Designing a minibinder against the head closure knob

The target, the head closure knob: MYKDKVTIKRSQIVLLEDGSDKYNLAEIYVDIPCKLSQNNRSILSDKNDRATSISEDYILTLSPNYELKPNDVAIITTNLNQKLILDIIKPFKYPTHMEVSVRKKSDA

The starting binder, 91 residues long: SNGPYNVTMRLRPKGAPGLVAHAEFRWVRGRLYQRSAPIRPAPNPPEPKLKTVRAKDVSDREVEEMIRQALRILKNLYGMDFEPLEIKIRN

Backbone model:
Amino acid sequence: MYKDKVTIKRSQIVLLEDGSDKYNLAEIYVDIPCKLSQNNRSILSDKNDRATSISEDYILTLSPNYELKPNDVAIITTNLNQKLILDIIKPFKYPTHMEVSVRKKSDA
Amino acid sequence: SNGPYNVTMRLRPKGAPGLVAHAEFRWVRGRLYQRSAPIRPAPNPPEPKLKTVRAKDVSDREVEEMIRQALRILKNLYGMDFEPLEIKIRN
């Protein structure tokens, strides 16, 4: 059922041996079984069709035993070996699984 | 001698069986510094007792202190309590 893999990164400050701090986007969870599903593709173009970049929204489904937070970065490898880098928007836990809203951000 | 040593640990989060943290630290003059600590799915059942592999000049007290500091670091990082499964201490 869960045939995709996700690695979760989170920002942290790490104390170095010389007493300085290092900003680090650290791997928190690695190679966690998951399922990546795409939400219905919804391109809402009203009158101003140039104003909005199209954000691809996905649902990431995995065990509820993980603690994911908004602004974590999800690096997903699908079972077809495609790689996606998505931002975690909102986790929602159910008793048997967790569904996480994730979004691909636009390049600047 | 208080190091330096490279310290690797495997630790299980309490309340989440089937997960193992694979932590890498450096021990320098009595202080443990984190290098990495990713949590991965456990491929095997958790072991019931701590396995220790250490350099000859590392005392029991140093091992206990390394573990204490590691648990504090991981509590800060993950908000979870861990139990150590394995510690390896090498030059």

The site was made up of target strand residues R10, Q12, V14 to L16 and E27 to P33, with loop residues E17 and N65 to E67. All structures and outcomes described here were computed, and none was measured.

In the starting model, the binder's third strand lay along the target. Its I39 formed backbone hydrogen bonds with target I28 and V30 and rested against Y29, while its Y33, R40 and P41 made side-chain contacts. The binder's second strand supplied L19, R26 and V28, and its helix supplied Y78. Each variant was made from, and compared with, the best design so far, called the reference.

Variant 1. With P41A applied, predicted binding to the target was reduced. Binder P41, in the third strand, had nestled against target D31 and I32, whereas alanine only grazed I32 and P33. The proline ring probably offered a close fit, and perhaps a backbone rigidity, that a methyl group could not.

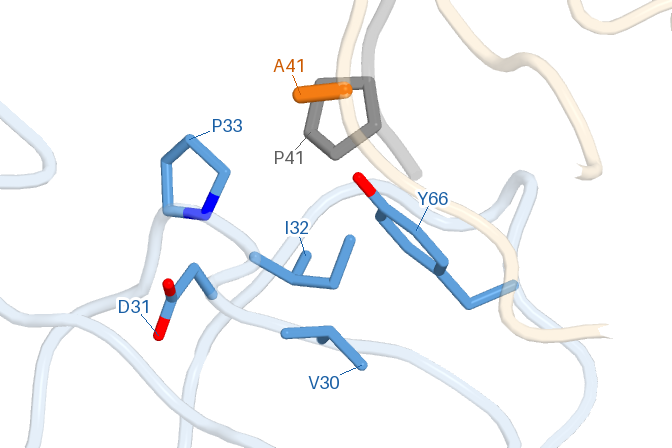
P41A beside target D31, I32 and P33, with the old side chain in gray, the new one in orange and target residues in blue. Throughout, dashed lines are the polar contacts of just the one model drawn; the text counts only contacts that most of the models share.

Variant 2. Under Q34M/L77Y, the interface was predicted to become weaker. Binder Q34, in the third strand, had brushed target Q12 and V14, and binder L77, in the helix, had brushed Q12 and I28. The variant could not be placed reliably on the target, so its new contacts and each substitution's share of the loss were unknown.

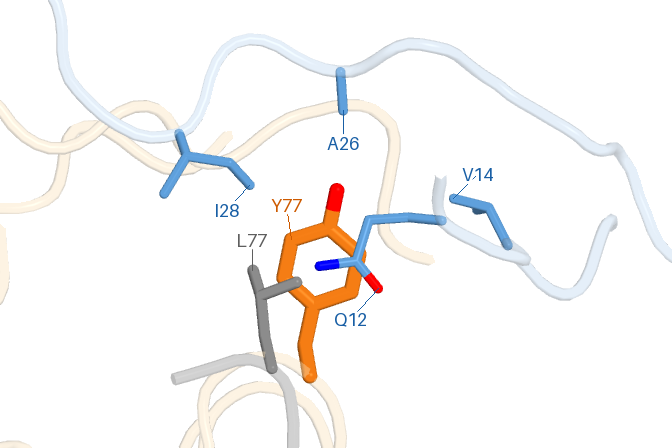
L77Y with target Q12, V14, A26 and I28.

Variant 3. Predicted affinity after R40M stood below that of the reference. Binder R40 had lain against target V30 and formed a salt bridge with D31. Methionine kept the nonpolar contact but had no charge to offer the aspartate, which suggests that the salt bridge mattered.

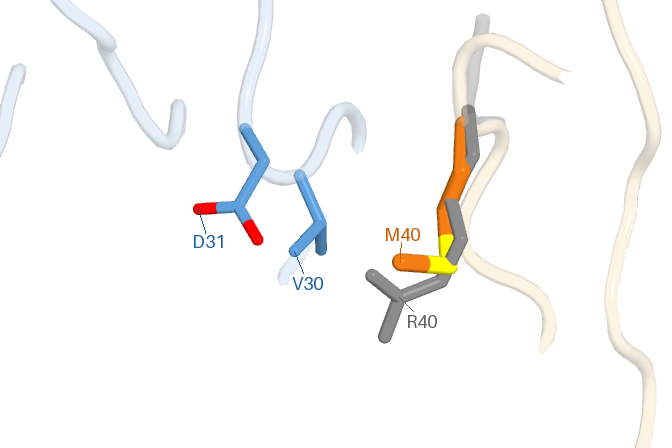
R40M with target V30 and D31.

Variant 4. The thing to know about Y33N/M80Y is that it weakened the modelled interaction. Binder Y33 had covered target L15, L16 and E17, while M80, in a binder loop, had only skimmed Y29 and E67. No dependable bound structure emerged. Trading a broad ring for a small amide beside two leucines was a plausible cause, though M80Y may have contributed.

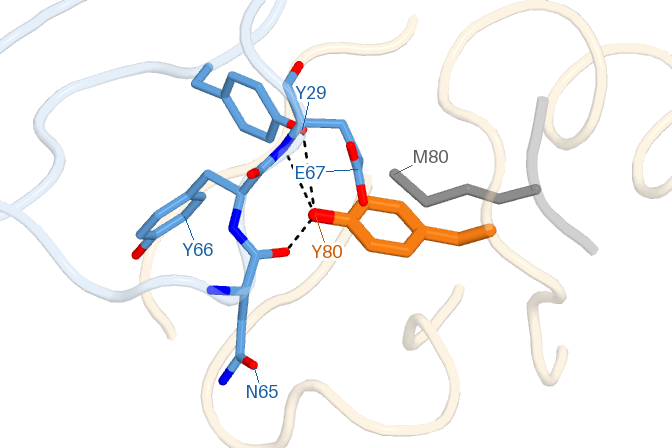
M80Y with target Y29, N65, Y66 and E67.

Variant 5. With I39M/R40F applied, predicted binding was greatly reduced. These binder residues had provided the backbone pairing with target I28 and V30 and the salt bridge to D31, and the variant's position on the target was uncertain. Phenylalanine cannot form that bridge, and methionine favors strands less than branched isoleucine does, so either could have hurt.

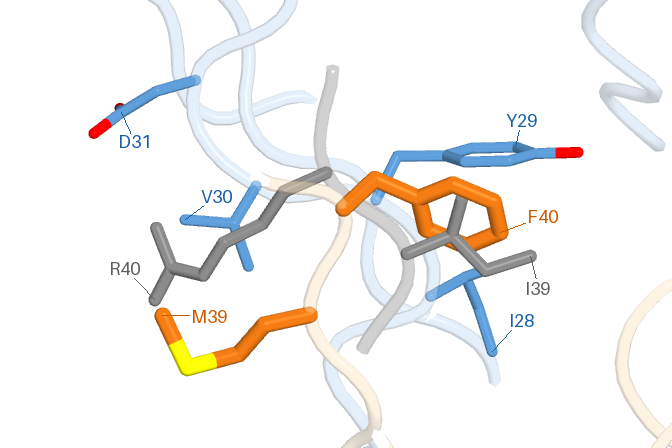
I39M/R40F with target I28, Y29, V30 and D31.

Variant 6. Under R35N, the predicted interface became neither stronger nor weaker, and the reference was kept. Although binder position 35 lay in the third strand, neither arginine nor asparagine made lasting contact with the target, so there was apparently little to lose in this setting.

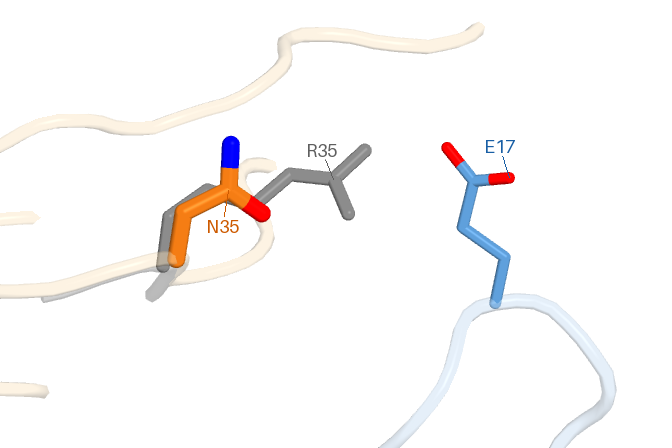
R35N with target E17.

Variant 7. Computed affinity after L11A/Q34L stood far below that of the reference. Binder L11, in the first strand, had made no consistent target contact, and Q34 had met target Q12 and V14 only lightly. The complex could not be modelled reliably. Shortening L11 may have loosened the binder's own fold, but the contacts did not explain the loss.

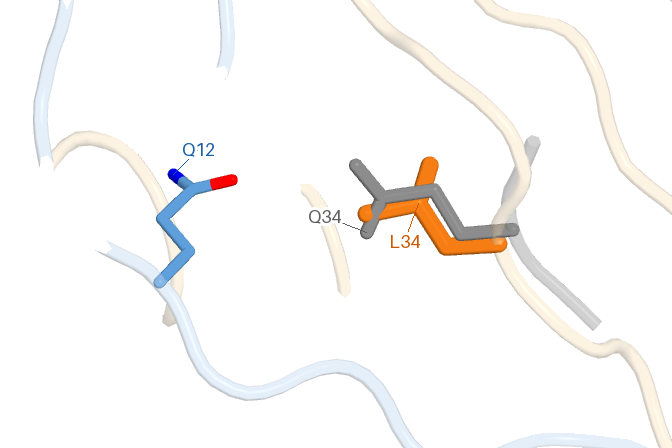
Q34L with target Q12.

Variant 8. In the prediction, R31Q left the interaction essentially alone, and it was not retained. Arginine and glutamine at this position in the binder's third strand both just reached target L15. Such a glancing contact with a nonpolar residue presumably made no use of the charge.

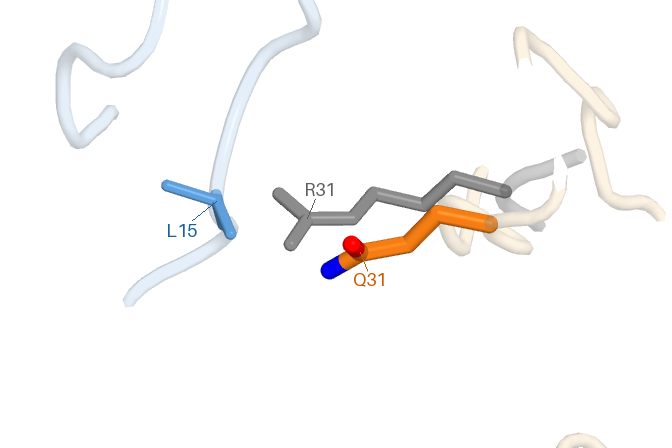
R31Q with target L15.

Variant 9. With Y33E/M80K applied, binding was predicted to be sharply reduced. Binder Y33 lost its ring, loop residue M80 gained a charge, and no convincing complex was found. Glutamate would suit neither the target's greasy L15 and L16 nor its acidic E17, although the effect of M80K could not be separated out.

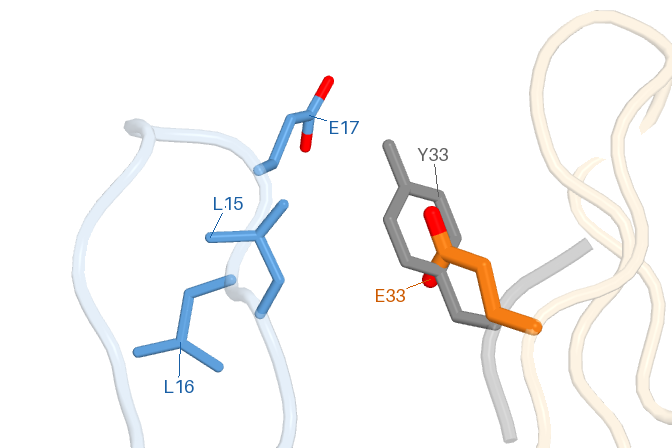
Y33E with target L15, L16 and E17.

Variant 10. Under Y33R/P41W, the interface was expected to become much weaker. The binding arrangement was again unresolved. Arginine might in principle pair with target E17, but it lacks the flat aromatic face that binder Y33 had presented to L15 and L16. Tryptophan may also have been too bulky for the place of binder P41 beside target D31 and I32.

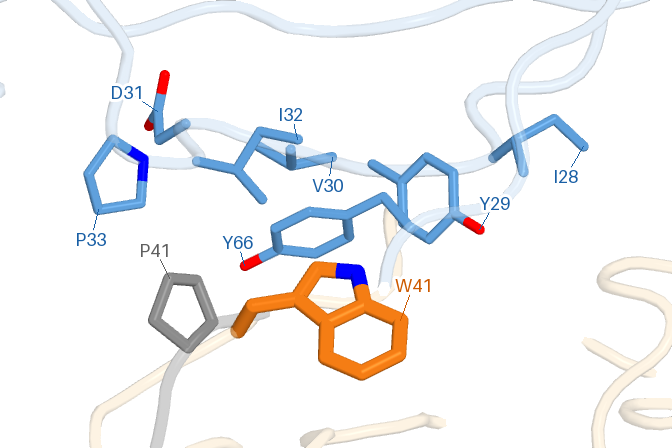
P41W with target I28 to P33 and Y66.

Variant 11. Modelled affinity after Y33M stood below that of the reference. Methionine held on to target L15 but lost L16 and E17, and a new contact between binder P38 and target E27 did not compensate. This substitution isolated binder position 33 and suggested that hydrophobicity alone could not replace the breadth of the tyrosine ring.

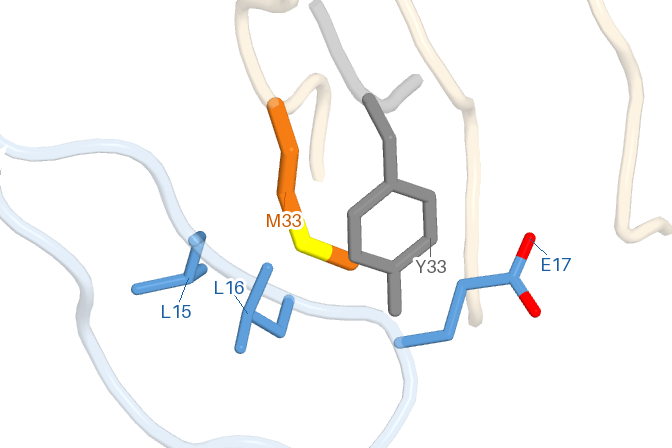
Y33M with target L15, L16 and E17.

Variant 12. P38H greatly strengthened the predicted interaction and became the reference. Binder P38 had made only faint contact with target E27, I28 and V30, whereas histidine settled against I28 and V30. Its ring probably covered these nonpolar side chains better. Removing proline may also have let the binder's strand take a more regular shape next to I39.

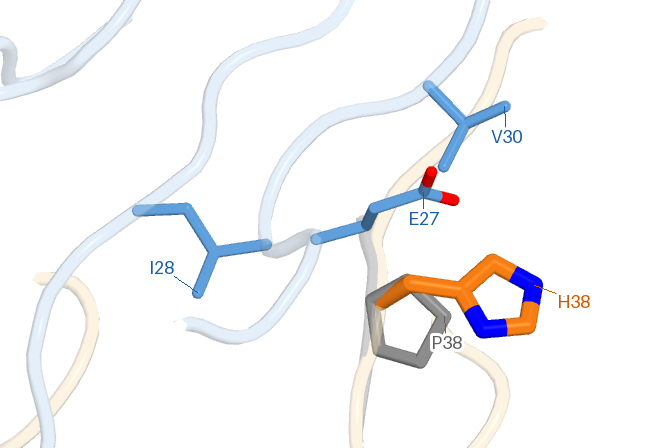
P38H with target E27, I28 and V30.

Variant 13. With Q34Y/I87L applied, predicted binding was enhanced, and both substitutions joined P38H in the reference. Where glutamine had been marginal, binder Y34 lay against target Q12 and V14 and hydrogen-bonded to Q12, although binder Y33 lost its contact with L15. Position 87, in the binder's fifth strand, stayed out of the interface. Y34 was thus the likelier source of the gain, but it was not tested alone.

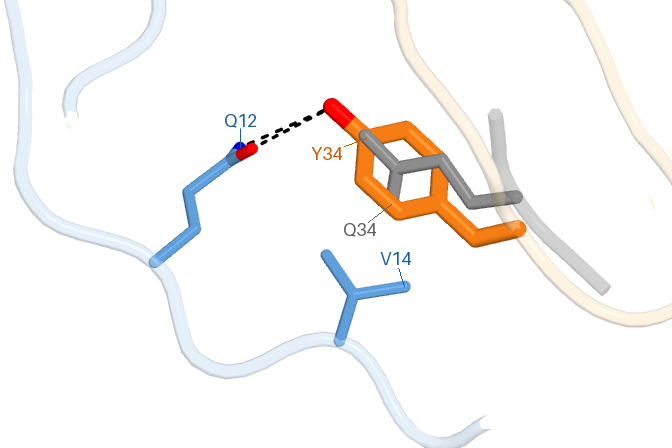
Q34Y with target Q12 and V14.

Variant 14. Under E24R/I73R, the modelled interface became stronger, and the pair was carried forward. Neither binder position, 24 in the second strand or 73 in the helix, engaged the target consistently before or after, so contacts did not account for the gain. Added positive charge might have complemented the site's acidic residues, or the binder's fold might have benefited.

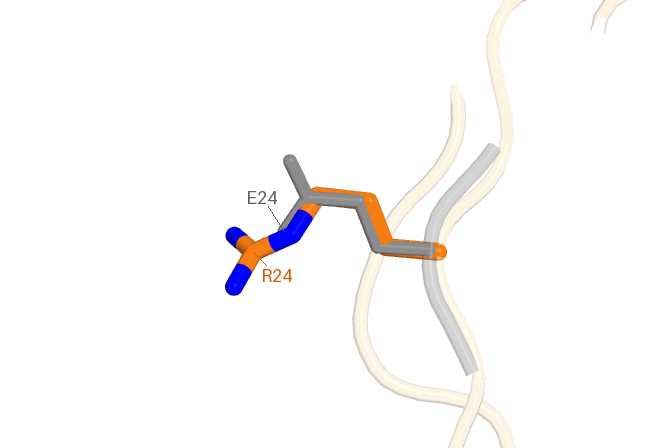
E24R, with no target residue near enough to be drawn.

Variant 15. Predicted affinity after Y34F/Y78F stood far below that of the reference. Binder F34 kept its contact with target V14 but lost both the packing and the hydrogen bond with Q12. Binder F78 still lay against target I28 and Y29 but no longer hydrogen-bonded to the I28 backbone. Only the hydroxyls had been removed, so at least one of them appeared to matter greatly.

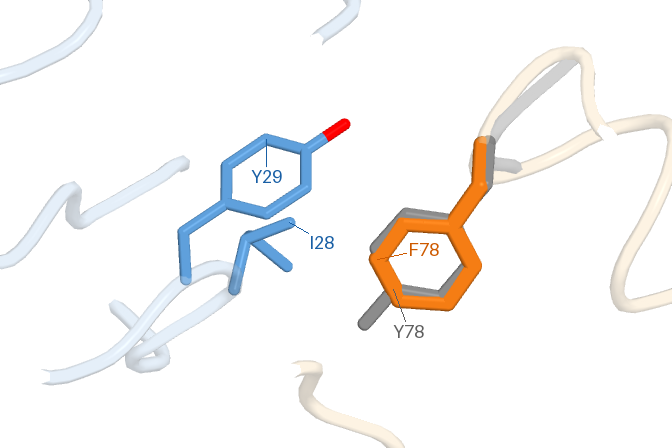
Y78F with target I28 and Y29.

Variant 16. L19D/A37H greatly weakened the computed interaction. Binder L19 had leaned against target Y66, and A37, in the binder's third strand, had lightly met target E27 and I28. The variant had no well-defined placement. Aspartate would be a poor substitute for leucine against an aromatic ring, and histidine may have crowded the adjoining strands, but the two effects could not be told apart.

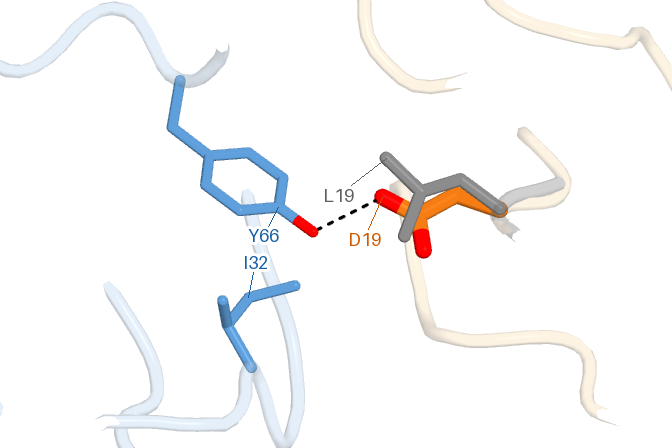
L19D with target I32 and Y66.

Variant 17. With R40W applied, predicted binding was greatly reduced. Binder R40 had spanned target V30 and D31, and with tryptophan no trustworthy complex was obtained. Like methionine, tryptophan could not form the salt bridge, and its rigid bulk may explain why it fared worse.

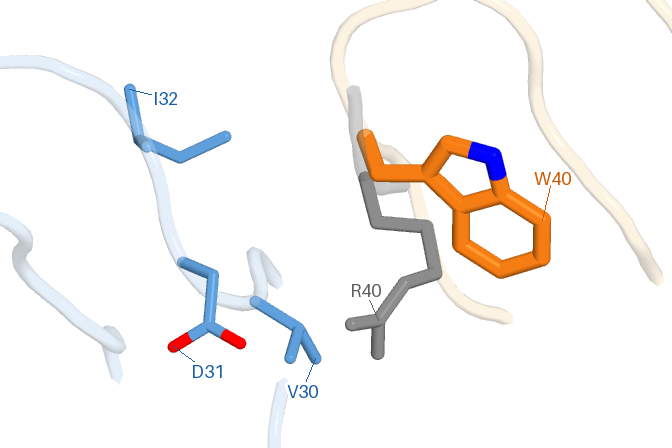
R40W with target V30, D31 and I32.

The best design overall was variant 14, carrying E24R/Q34Y/P38H/I73R/I87L. It was predicted to bind far better than the starting design, with a confidently modelled interface. In that model, binder R35 also lay against target L16 and formed a salt bridge with E17, so the earlier tolerance of R35N may no longer have held.

The final sequence: SNGPYNVTMRLRPKGAPGLVAHARFRWVRGRLYYRSAHIRPAPNPPEPKLKTVRAKDVSDREVEEMIRQALRRLKNLYGMDFEPLELKIRN

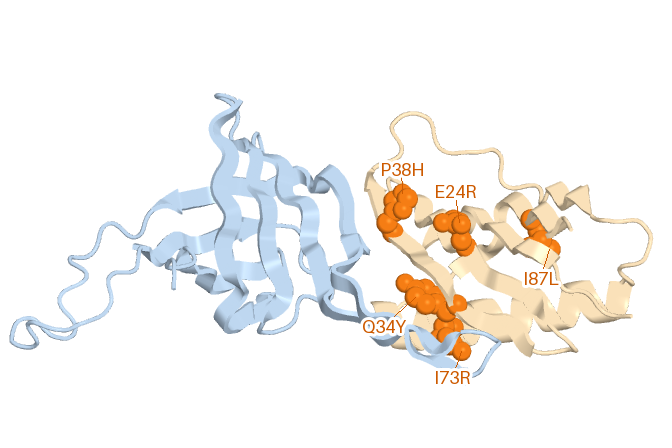
The final complex, with the target in pale blue, the binder in pale orange and side chains that differ from the start as orange spheres.

Taken together, the predictions favored a binder strand paired through I39 with the backbone of target I28 and V30. Along that strand, they favored histidine over proline at 38 to cover target I28 and V30, arginine at 40 to reach D31, and proline at 41. They also favored tyrosine at binder position 33 over target L16 and E17, and tyrosines at 34 and 78, whose hydroxyls reached target Q12 and the I28 backbone, though the latter two were only tested alongside other changes.

Around this core, the best model kept binder L19 against target Y66 and binder R26, V28 and R35 around target E17. Arginines at binder positions 24 and 73 helped as a pair, for reasons that remained unclear. The changes to avoid, on these predictions, were replacing Y33, putting a hydrophobic residue in place of R40, shrinking P41 and removing the hydroxyls of Y34 and Y78 together.